A binder to this Rieske domain-containing protein from Pseudomonas faces a chemically mixed site. Short strands carry small and aliphatic side chains beside a lysine, while the surrounding loops present charges of both signs. The problem is to cover the nonpolar surface without leaving buried polar groups short of partners.

Target sequence: MTFHAVASLDQLDEHRPLRVQAGTEDIVLVRQGERVRAYQANCPHEGAPLEQGAVCGGLLICPWHKAAFAVDEGAVCEPPALAGLRRHAVQVRDGQVWGDEQALPEAKDHSLTVDAHL

Starting nanobody (VHH): QVQLVESGGGLVQAGGSLRLSCAASGYTDSIFYMGWYRQAPGKERELVAGIFIDSGGTYYADSVKGRFTISRDNAKNTVYLQMNSLKPEDTAVYYCAALSDDNIYSLYWGQGTQVTVSS

A model of the two together, with the target as the first chain:
């Protein structure tokens, strides 16, 4: 685990993912109230930059094809034909967001995530 | 604008079933997602199930997997939530919601329909 200070909490808008760098790894931060989650910065379908998308209704919405991923706690994509979002550990300390450069291990029992294309 | 109207709520005994409907009207061509949300007293509104219009892909919260089914009709302007094996903890106001290409940052919401599950 290698945590980096990547943002202040007040930089996070509840409807807009924030792209930051944890060491050499780009991640996006998603804020829901007092909770912050981190995911890979690029959509697994065609590499769309997720910071250009939206957070709405419990969903992270990809900007290019409106693919969507659940933001709920423990949300992990089960890839239908596509990989889900890798998650990164996050800590909030004194108004600062710390992100782990290493992705969390992929769990075998991860939640289903819905990709909407076309 | 998009308007959403829910129906099908009511009182049901535990173990029973209900089917909720949500009809969308107005400028519906740009809707790409419709979902069901619920809010119990004293709790925040939570996503229950969602459906993506083009792919037909669905999402379910863990608490309802295997019991609830979201679907839509061929006209694609109406979605349903079939709720089976209902439990008292499913008691909530159920809201239909939609996302449209014209604003991906804000859901359109229905007025809500009450579902009460008695033991």
């Amino acid at each position: 685990m290698t945590f980096h200070a990547v943002a202040s909490l007040d930089q996070l808008d509840e409807h807009r993912p924030l792209r930051v760098q944890a060491g050499t790894e780009d991640i996006v931060l998603v804020r829901q109230g007092e909770r912050v989650r981190a995911y890979q910065a690029n959509c697994p379908h065609e590499g769309a930059p997720l910071e250009q998308g939206a957070v709405c209704g419990g969903l992270l919405i990809c900007p290019w094809h409106k693919a969507a991923f659940a933001v709920d706690e423990g949300a992990v994509c089960e890839p239908p034909a596509l990989a889900g979002l890798r998650r990164h550990a996050v800590q909030v300390r004194d108004g600062q967001v710390w992100g782990d450069e290493q992705a969390l291990p992929e769990a075998k029992d991860h939640s289903l995530t819905v990709d909407a294309h076309l | 604008q998009v308007q959403l109207v829910e129906s099908g709520g009511g009182l049901v005994q535990a173990g029973g079933s209900l089917r909720l409907s949500c009809a969308a009207s107005g400028y519906t061509d740009s809707i790409f997602y419709m979902g069901w949300y619920r809010q119990a007293p004293g709790k925040e509104r939570e996503l229950v199930a969602g459906i993506f219009i083009d792919s037909g892909g669905t999402y379910y919260a863990d608490s309802v997997k295997g019991r609830f089914t979201i679907s839509r009709d061929n006209a694609k302007n109406t979605v349903y939530l079939q709720m089976n094996s209902l439990k008292p903890e499913d008691t909530a106001v159920y809201y239909c919601a939609a996302l449209s290409d014209d604003n991906i940052y804000s859901l359109y919401w229905g007025q809500g329909t009450q579902v009460t599950v008695s033991s």

Every structure and outcome here is a computed prediction, with nothing measured in a laboratory. Residues are numbered sequentially along each chain, not by an antibody scheme. Each variant is made from, and compared with, the parent: the best design so far.

## Variant 1

Problem: In the binder's CDR3, L99 rests on target C56, and Y105 on target H15, R16 and A54. What do L99I and Y105R do together?

Solution: Predicted binding is about the same, so the parent stays. I99 keeps the C56 contact. R105 hydrogen-bonds with target H15 and the G53 backbone, but its positive charge lies near target R16, which may offset those bonds.

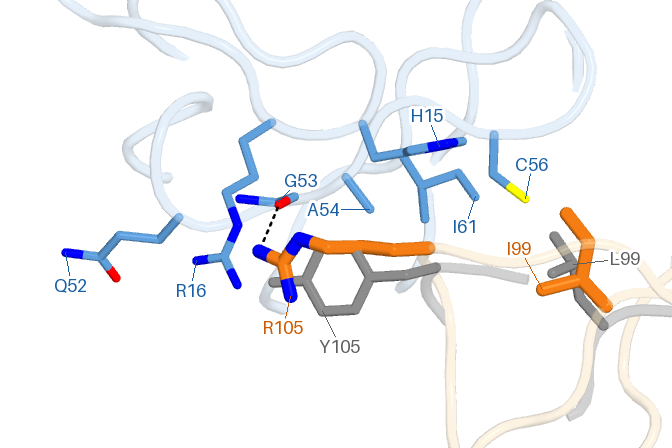
Y105R and L99I near target H15, R16, G53 and C56, with old side chains gray, new ones orange and target residues blue. Here and below, any dashes link polar atoms that lie close in one sampled model; the text goes by what most predictions agree on, which may be fewer bonds.

## Variant 2

Problem: Binder L107, in CDR3, lies against target C56. How does L107M fare?

Solution: It comes out level in the prediction and is not kept. Methionine touches target C56 and G57, and probably does much the same nonpolar job as leucine.

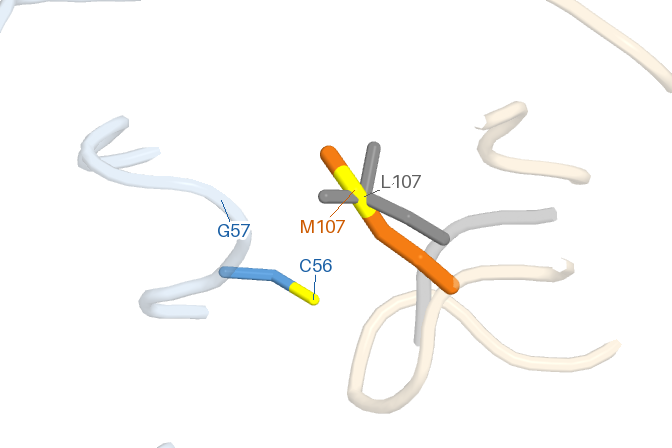
L107M beside target C56 and G57.

## Variant 3

Problem: Binder T28, in CDR1, has no steady target contact, while Y105 touches target H15, R16 and A54. What follows from T28I with Y105R?

Solution: Predicted affinity hardly moves, and the parent stands. I28 also lacks a steady contact. R105 touches target A54 and bonds to the G53 backbone, again near the like charge of R16. Elsewhere, binder S55 meets target P79.

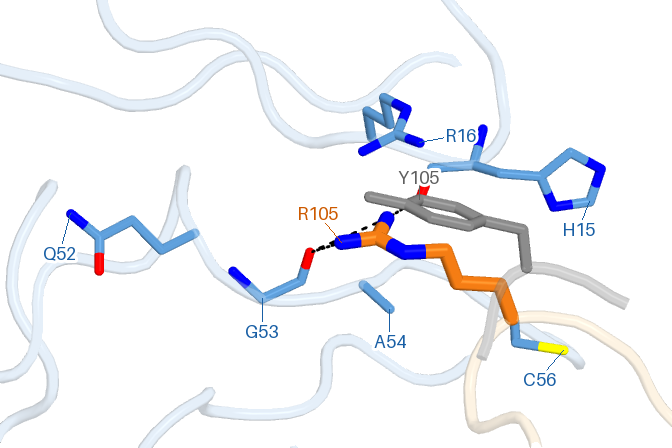
Y105R near target R16, G53 and A54.

## Variant 4

Problem: In the binder's CDR2, neither D54 nor S55 steadily touches the target. What happens with D54E and S55Y?

Solution: The variant is predicted to bind better and becomes the parent. Y55 lies against target E78 and P79, and the backbones of binder Y55 and G57 hydrogen-bond to E78. Binder E54 only grazes E78. Aromatic rings pair well with proline, a plausible reason, though neither replacement is tested alone.

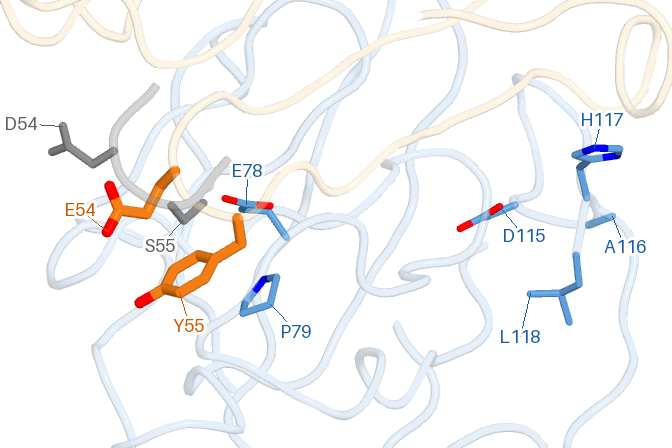
S55Y and D54E near target E78 and P79.

## Variant 5

Problem: In this parent, binder Y105 touches target H15, R16 and A54 and hydrogen-bonds to R16. What does Y105R do alone?

Solution: Predicted affinity rises, and R105 is carried forward. It keeps those neighbours and bonds to the backbones of target H15 and G53. Arginine suits backbone carbonyls, and reaching both may outweigh repulsion from R16. In variants 1 and 3, with a different parent and companion replacements, its side chain bonds only to G53.

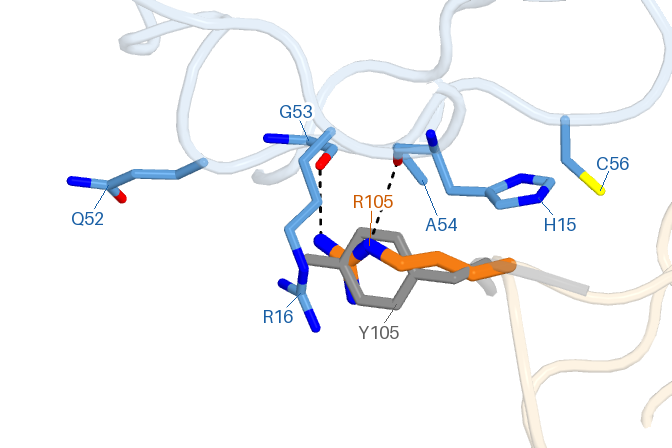
Y105R among target H15, R16, G53 and A54.

## Variant 6

Problem: Binder Y33, in CDR1, touches target L59. Binder E54 grazes target E78, Y55 covers target E78 and P79, and R105 bonds to target H15 and G53. What do Y33L, E54S, Y55D and R105E do?

Solution: They bring a large predicted loss and are dropped. The binder cannot be placed reliably, so its contacts are unknown. Removing two rings and putting an acid near E78 could both hurt, but the causes cannot be separated.

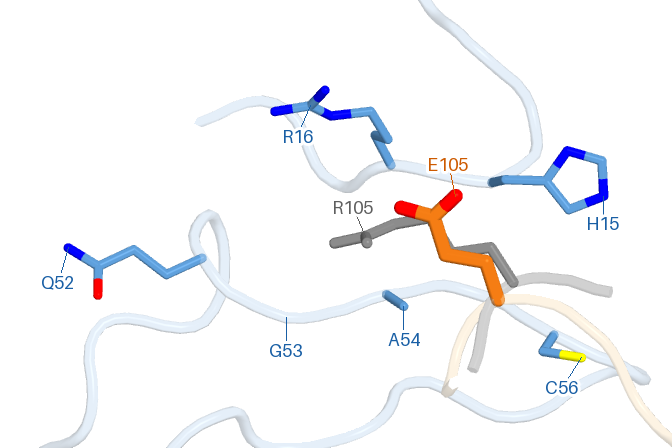
R105E with target H15, R16 and G53.

## Variant 7

Problem: Binder F32, in CDR1, sits against target I61 and K66. What is the effect of F32L?

Solution: The variant comes out behind in the prediction, so F32 stays. L32 makes no lasting contact, although binder L99 now touches I61. Leucine is nonpolar but probably too short to replace the ring.

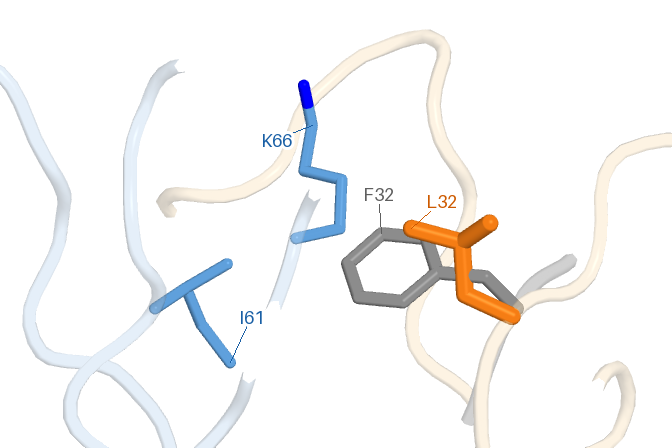
F32L beside target I61 and K66.

## Variant 8

Problem: Binder F52, in CDR2, touches target L59, A68, C77 and E78. In CDR3, L99 contacts target C56, S106 brushes it, and D101 forms a salt bridge with target K66. How do F52L, L99S, D101T and S106K fare?

Solution: Predicted affinity falls steeply, with no dependable bound arrangement, and the parent stays. Reduced nonpolar surface and removal of the bridging charge are both plausible causes.

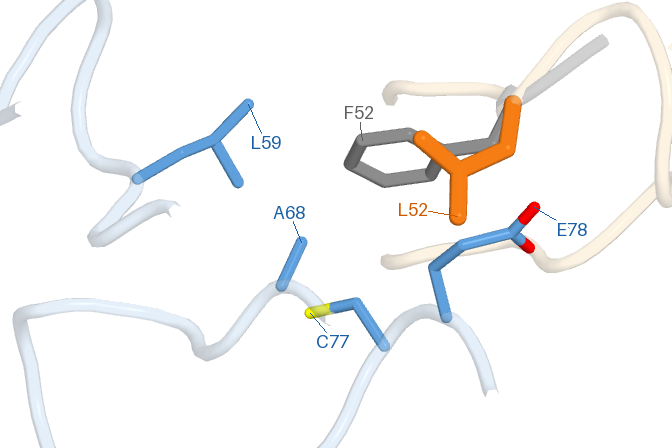
F52L, with the variant laid onto the earlier design's pose, near target L59, A68, C77 and E78.

## Variant 9

Problem: Binder F32 touches target I61 and the positively charged K66. What does F32D do?

Solution: It is predicted to diminish binding greatly and is discarded. No reliable complex emerges. Aspartate could in principle pair with lysine, but this spot seems to need a ring against I61 and the hydrocarbon stem of K66.

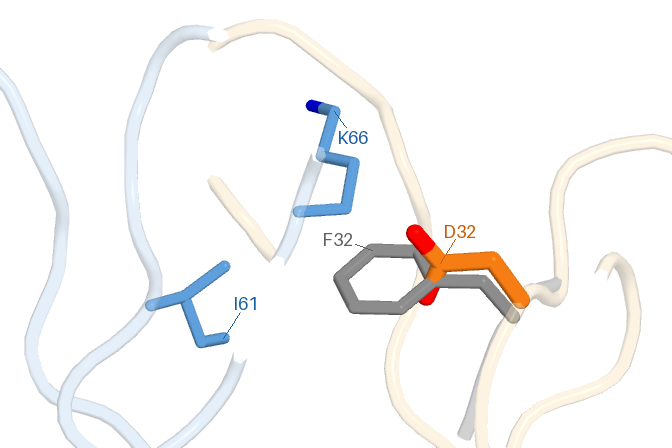
F32D with target I61 and K66.

## Variant 10

Problem: In the binder's CDR3, L99 touches target C56 and I104 touches target A54. What comes of the isomer swaps L99I and I104L?

Solution: They give a predicted gain, and both enter the parent. I99 stays on C56, while L104 lies against target I61 and K66, the patch that binder F32 also covers. The altered branching at 104 may fit there better, though that replacement is not isolated.

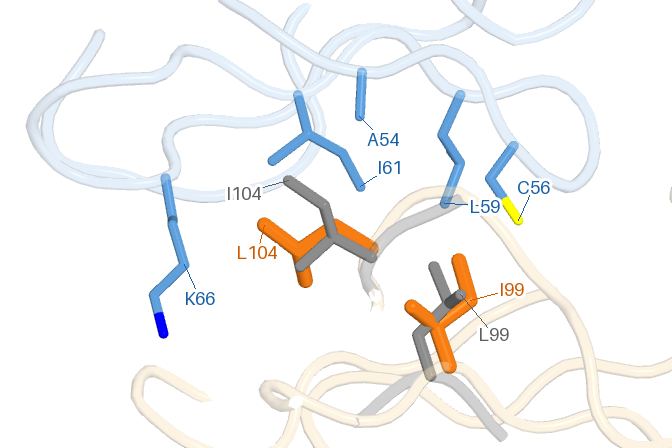
I104L and L99I near target A54, C56, I61 and K66.

## Variant 11

Problem: Binder R105 bonds to target H15 and G53, and binder L107 rests on target C56 and G57. What happens with R105Y and L107D?

Solution: The variant is predicted to bind far worse and is set aside. Y105 lies on target A54, I61 and K66 and bonds to the C62 backbone, while D107 only skims target G57. Binder L104 loses I61, and Y55 loses its bond to target E78. New contacts, including a salt bridge from binder E44 to target R35, do not compensate. A charge at a nonpolar spot and the missing arginine bonds may both contribute.

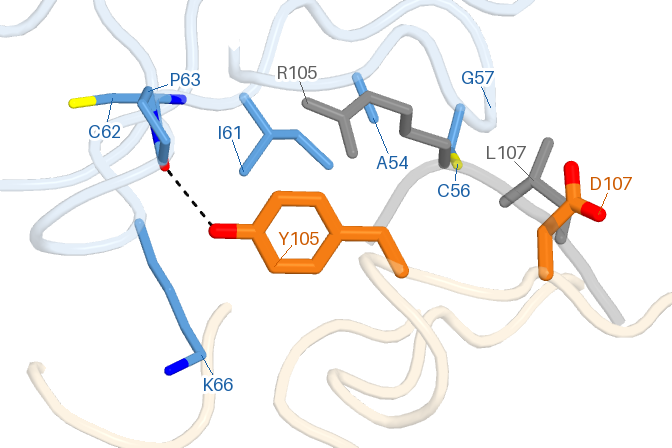
R105Y and L107D, with the old binder laid onto the new pose, near target A54, G57, I61, C62 and K66.

## Variant 12

Problem: Binder Y59, in CDR2, touches target A70 and C77, and binder I99 touches target C56. What do Y59W and I99F do?

Solution: This pair comes out far behind in the prediction and is not kept. The binder has no trustworthy placement. Either larger side chain may crowd the interface, but there are no contacts to confirm it.

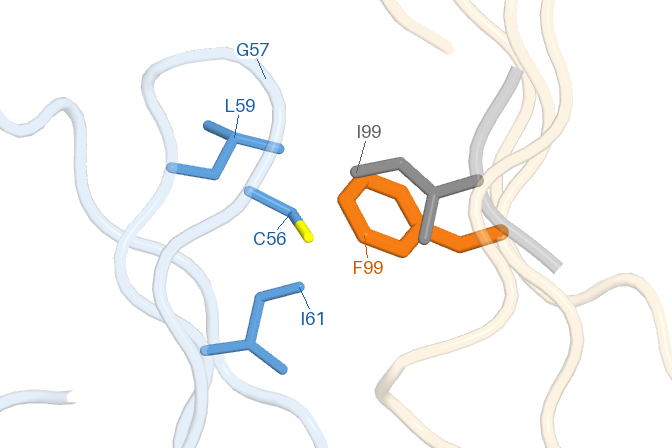
I99F with target C56, G57, L59 and I61.

## Variant 13

Problem: Binder F32 now shares target I61 and K66 with binder L104. How does F32S fare?

Solution: The predicted loss is large, and F32 remains. Serine holds no steady contact, and L104 loses I61 too, suggesting that the ring also helps seat its neighbour.

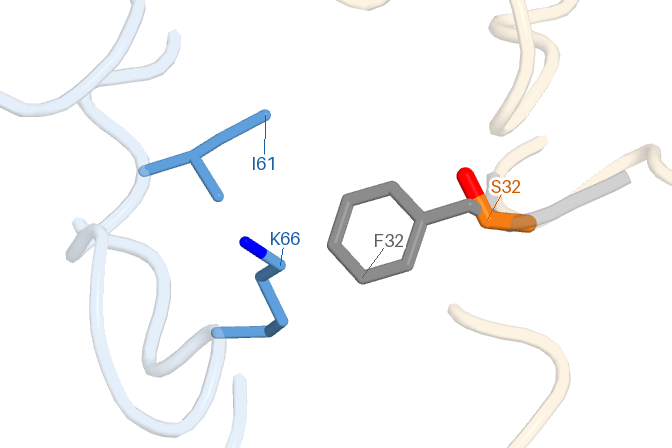
F32S beside target I61 and K66.

## Variant 14

Problem: Binder D101 pairs with target K66, and binder R105 bonds to target H15 and G53. What follows from D101S and R105W?

Solution: Predicted affinity falls sharply, leaving the parent in place. The salt bridge is gone, and W105 lies on target A54, C56, I61 and K66, while binder L104 loses I61 and K66. Tryptophan may displace the leucine, but its cost cannot be separated from that of the lost bridge.

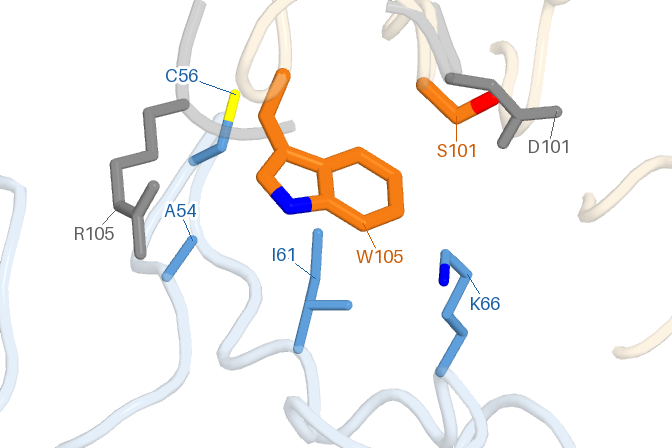
R105W and D101S, with the old binder laid onto the new pose, near target A54, C56, I61 and K66.

## Variant 15

Problem: In the binder's CDR2, I51 has no steady contact and T58 brushes target C77. In CDR3, S100 has none and S106 brushes target C56. What do I51H, T58I, S100D and S106W do?

Solution: Together they are predicted to boost binding, and all are carried forward. H51 hydrogen-bonds to target D115, and I58 touches target T113 and D115. Backbone-to-backbone bonds join binder I58 to T113 and binder G56 to D115. D100 and W106 add little contact, while Y55 loses target L118 and the R105 backbone releases target H15. Engaging the target's C-terminal stretch probably explains the gain, though no single replacement can be credited.

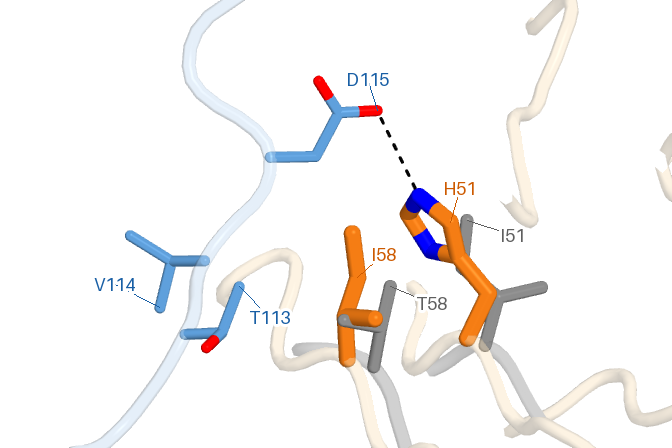
T58I and I51H beside target T113, V114 and D115.

## Variant 16

Problem: Binder Y33 lies against target L59. What is the effect of Y33I?

Solution: The variant is predicted to bind much worse, so Y33 stays. I33 still touches L59, binder L47 joins it, and the backbone of binder D101 bonds to target K66. These contacts do not explain the loss; perhaps a flat ring fits better than a branched chain.

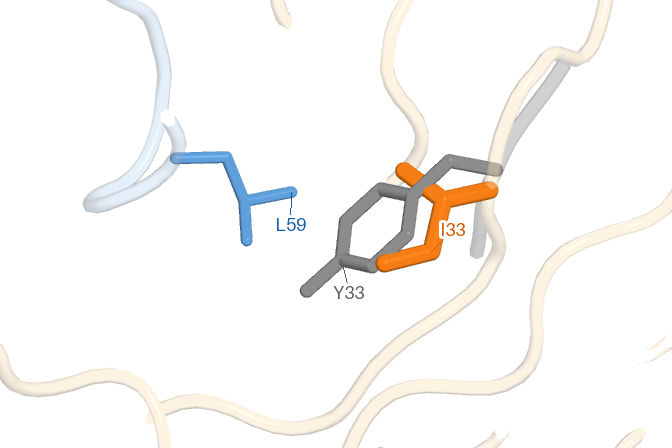
Y33I beside target L59.

## Variant 17

Problem: Binder F52 touches target L59, A68, C77 and E78, and Y55 covers target E78 and P79. Binder I58 meets target T113 and D115, and L104 meets target I61 and K66. How do F52A, Y55P, I58L and L104R fare?

Solution: They cause a large predicted loss, yield no credible complex and are dropped. Possible reasons include the removal of two rings, proline's lack of a backbone NH, and a positive charge beside K66.

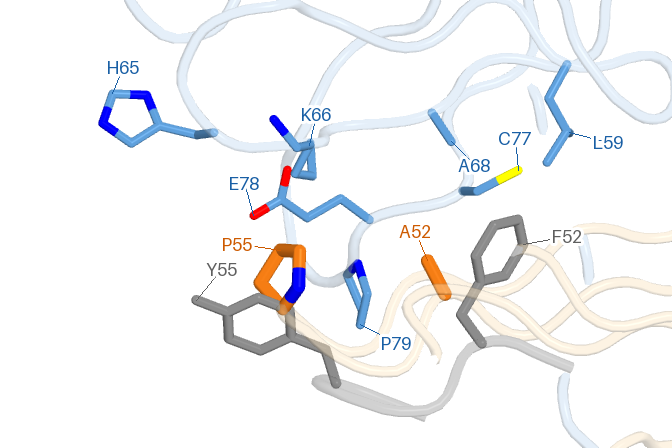
Y55P and F52A with target L59, A68, C77, E78 and P79.

## What the target wants

Variant 15 is the overall best, predicted to bind far better than the start, with a confidently modelled interface. It carries I51H, D54E, S55Y, T58I, L99I, S100D, I104L, Y105R and S106W.

Final sequence: QVQLVESGGGLVQAGGSLRLSCAASGYTDSIFYMGWYRQAPGKERELVAGHFIEYGGIYYADSVKGRFTISRDNAKNTVYLQMNSLKPEDTAVYYCAAIDDDNLRWLYWGQGTQVTVSS

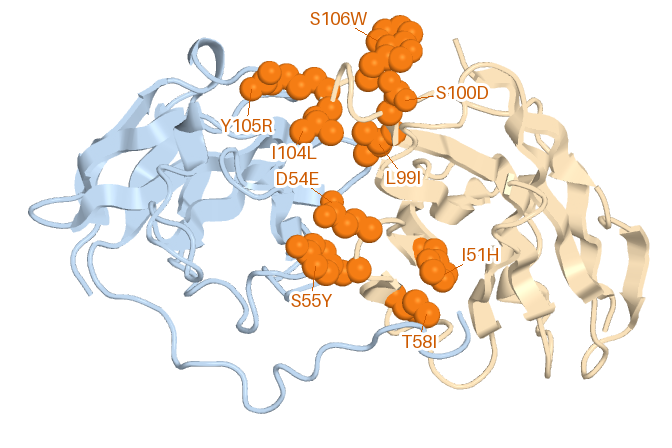
The whole final complex, with the target pale blue, the binder pale orange and side chains that differ from the start as orange spheres.

The predictions favor aromatic rings at binder positions 32 and 33, over target I61, K66 and L59, and arginine at binder 105, where it can reach the backbones of target H15 and G53. Single replacements support these choices, although the arginine's benefit depends on context.

On the less direct evidence of contacts and grouped replacements, the predictions favor aliphatic side chains at binder 99, 104 and 107, and an acid at 101 facing target K66. In CDR2 they favor the rings of F52, Y55 and Y59, with H51 and I58 along target T113 to D115. Framework Y37 bonds to the backbone of target G57 but is never varied.

The predictions disfavor trading the CDR1 rings for smaller side chains, even nonpolar ones. They also disfavor combinations that strip the CDR2 rings, remove the acid at 101, enlarge binder positions 59 and 99, or put charge at 104 or 107.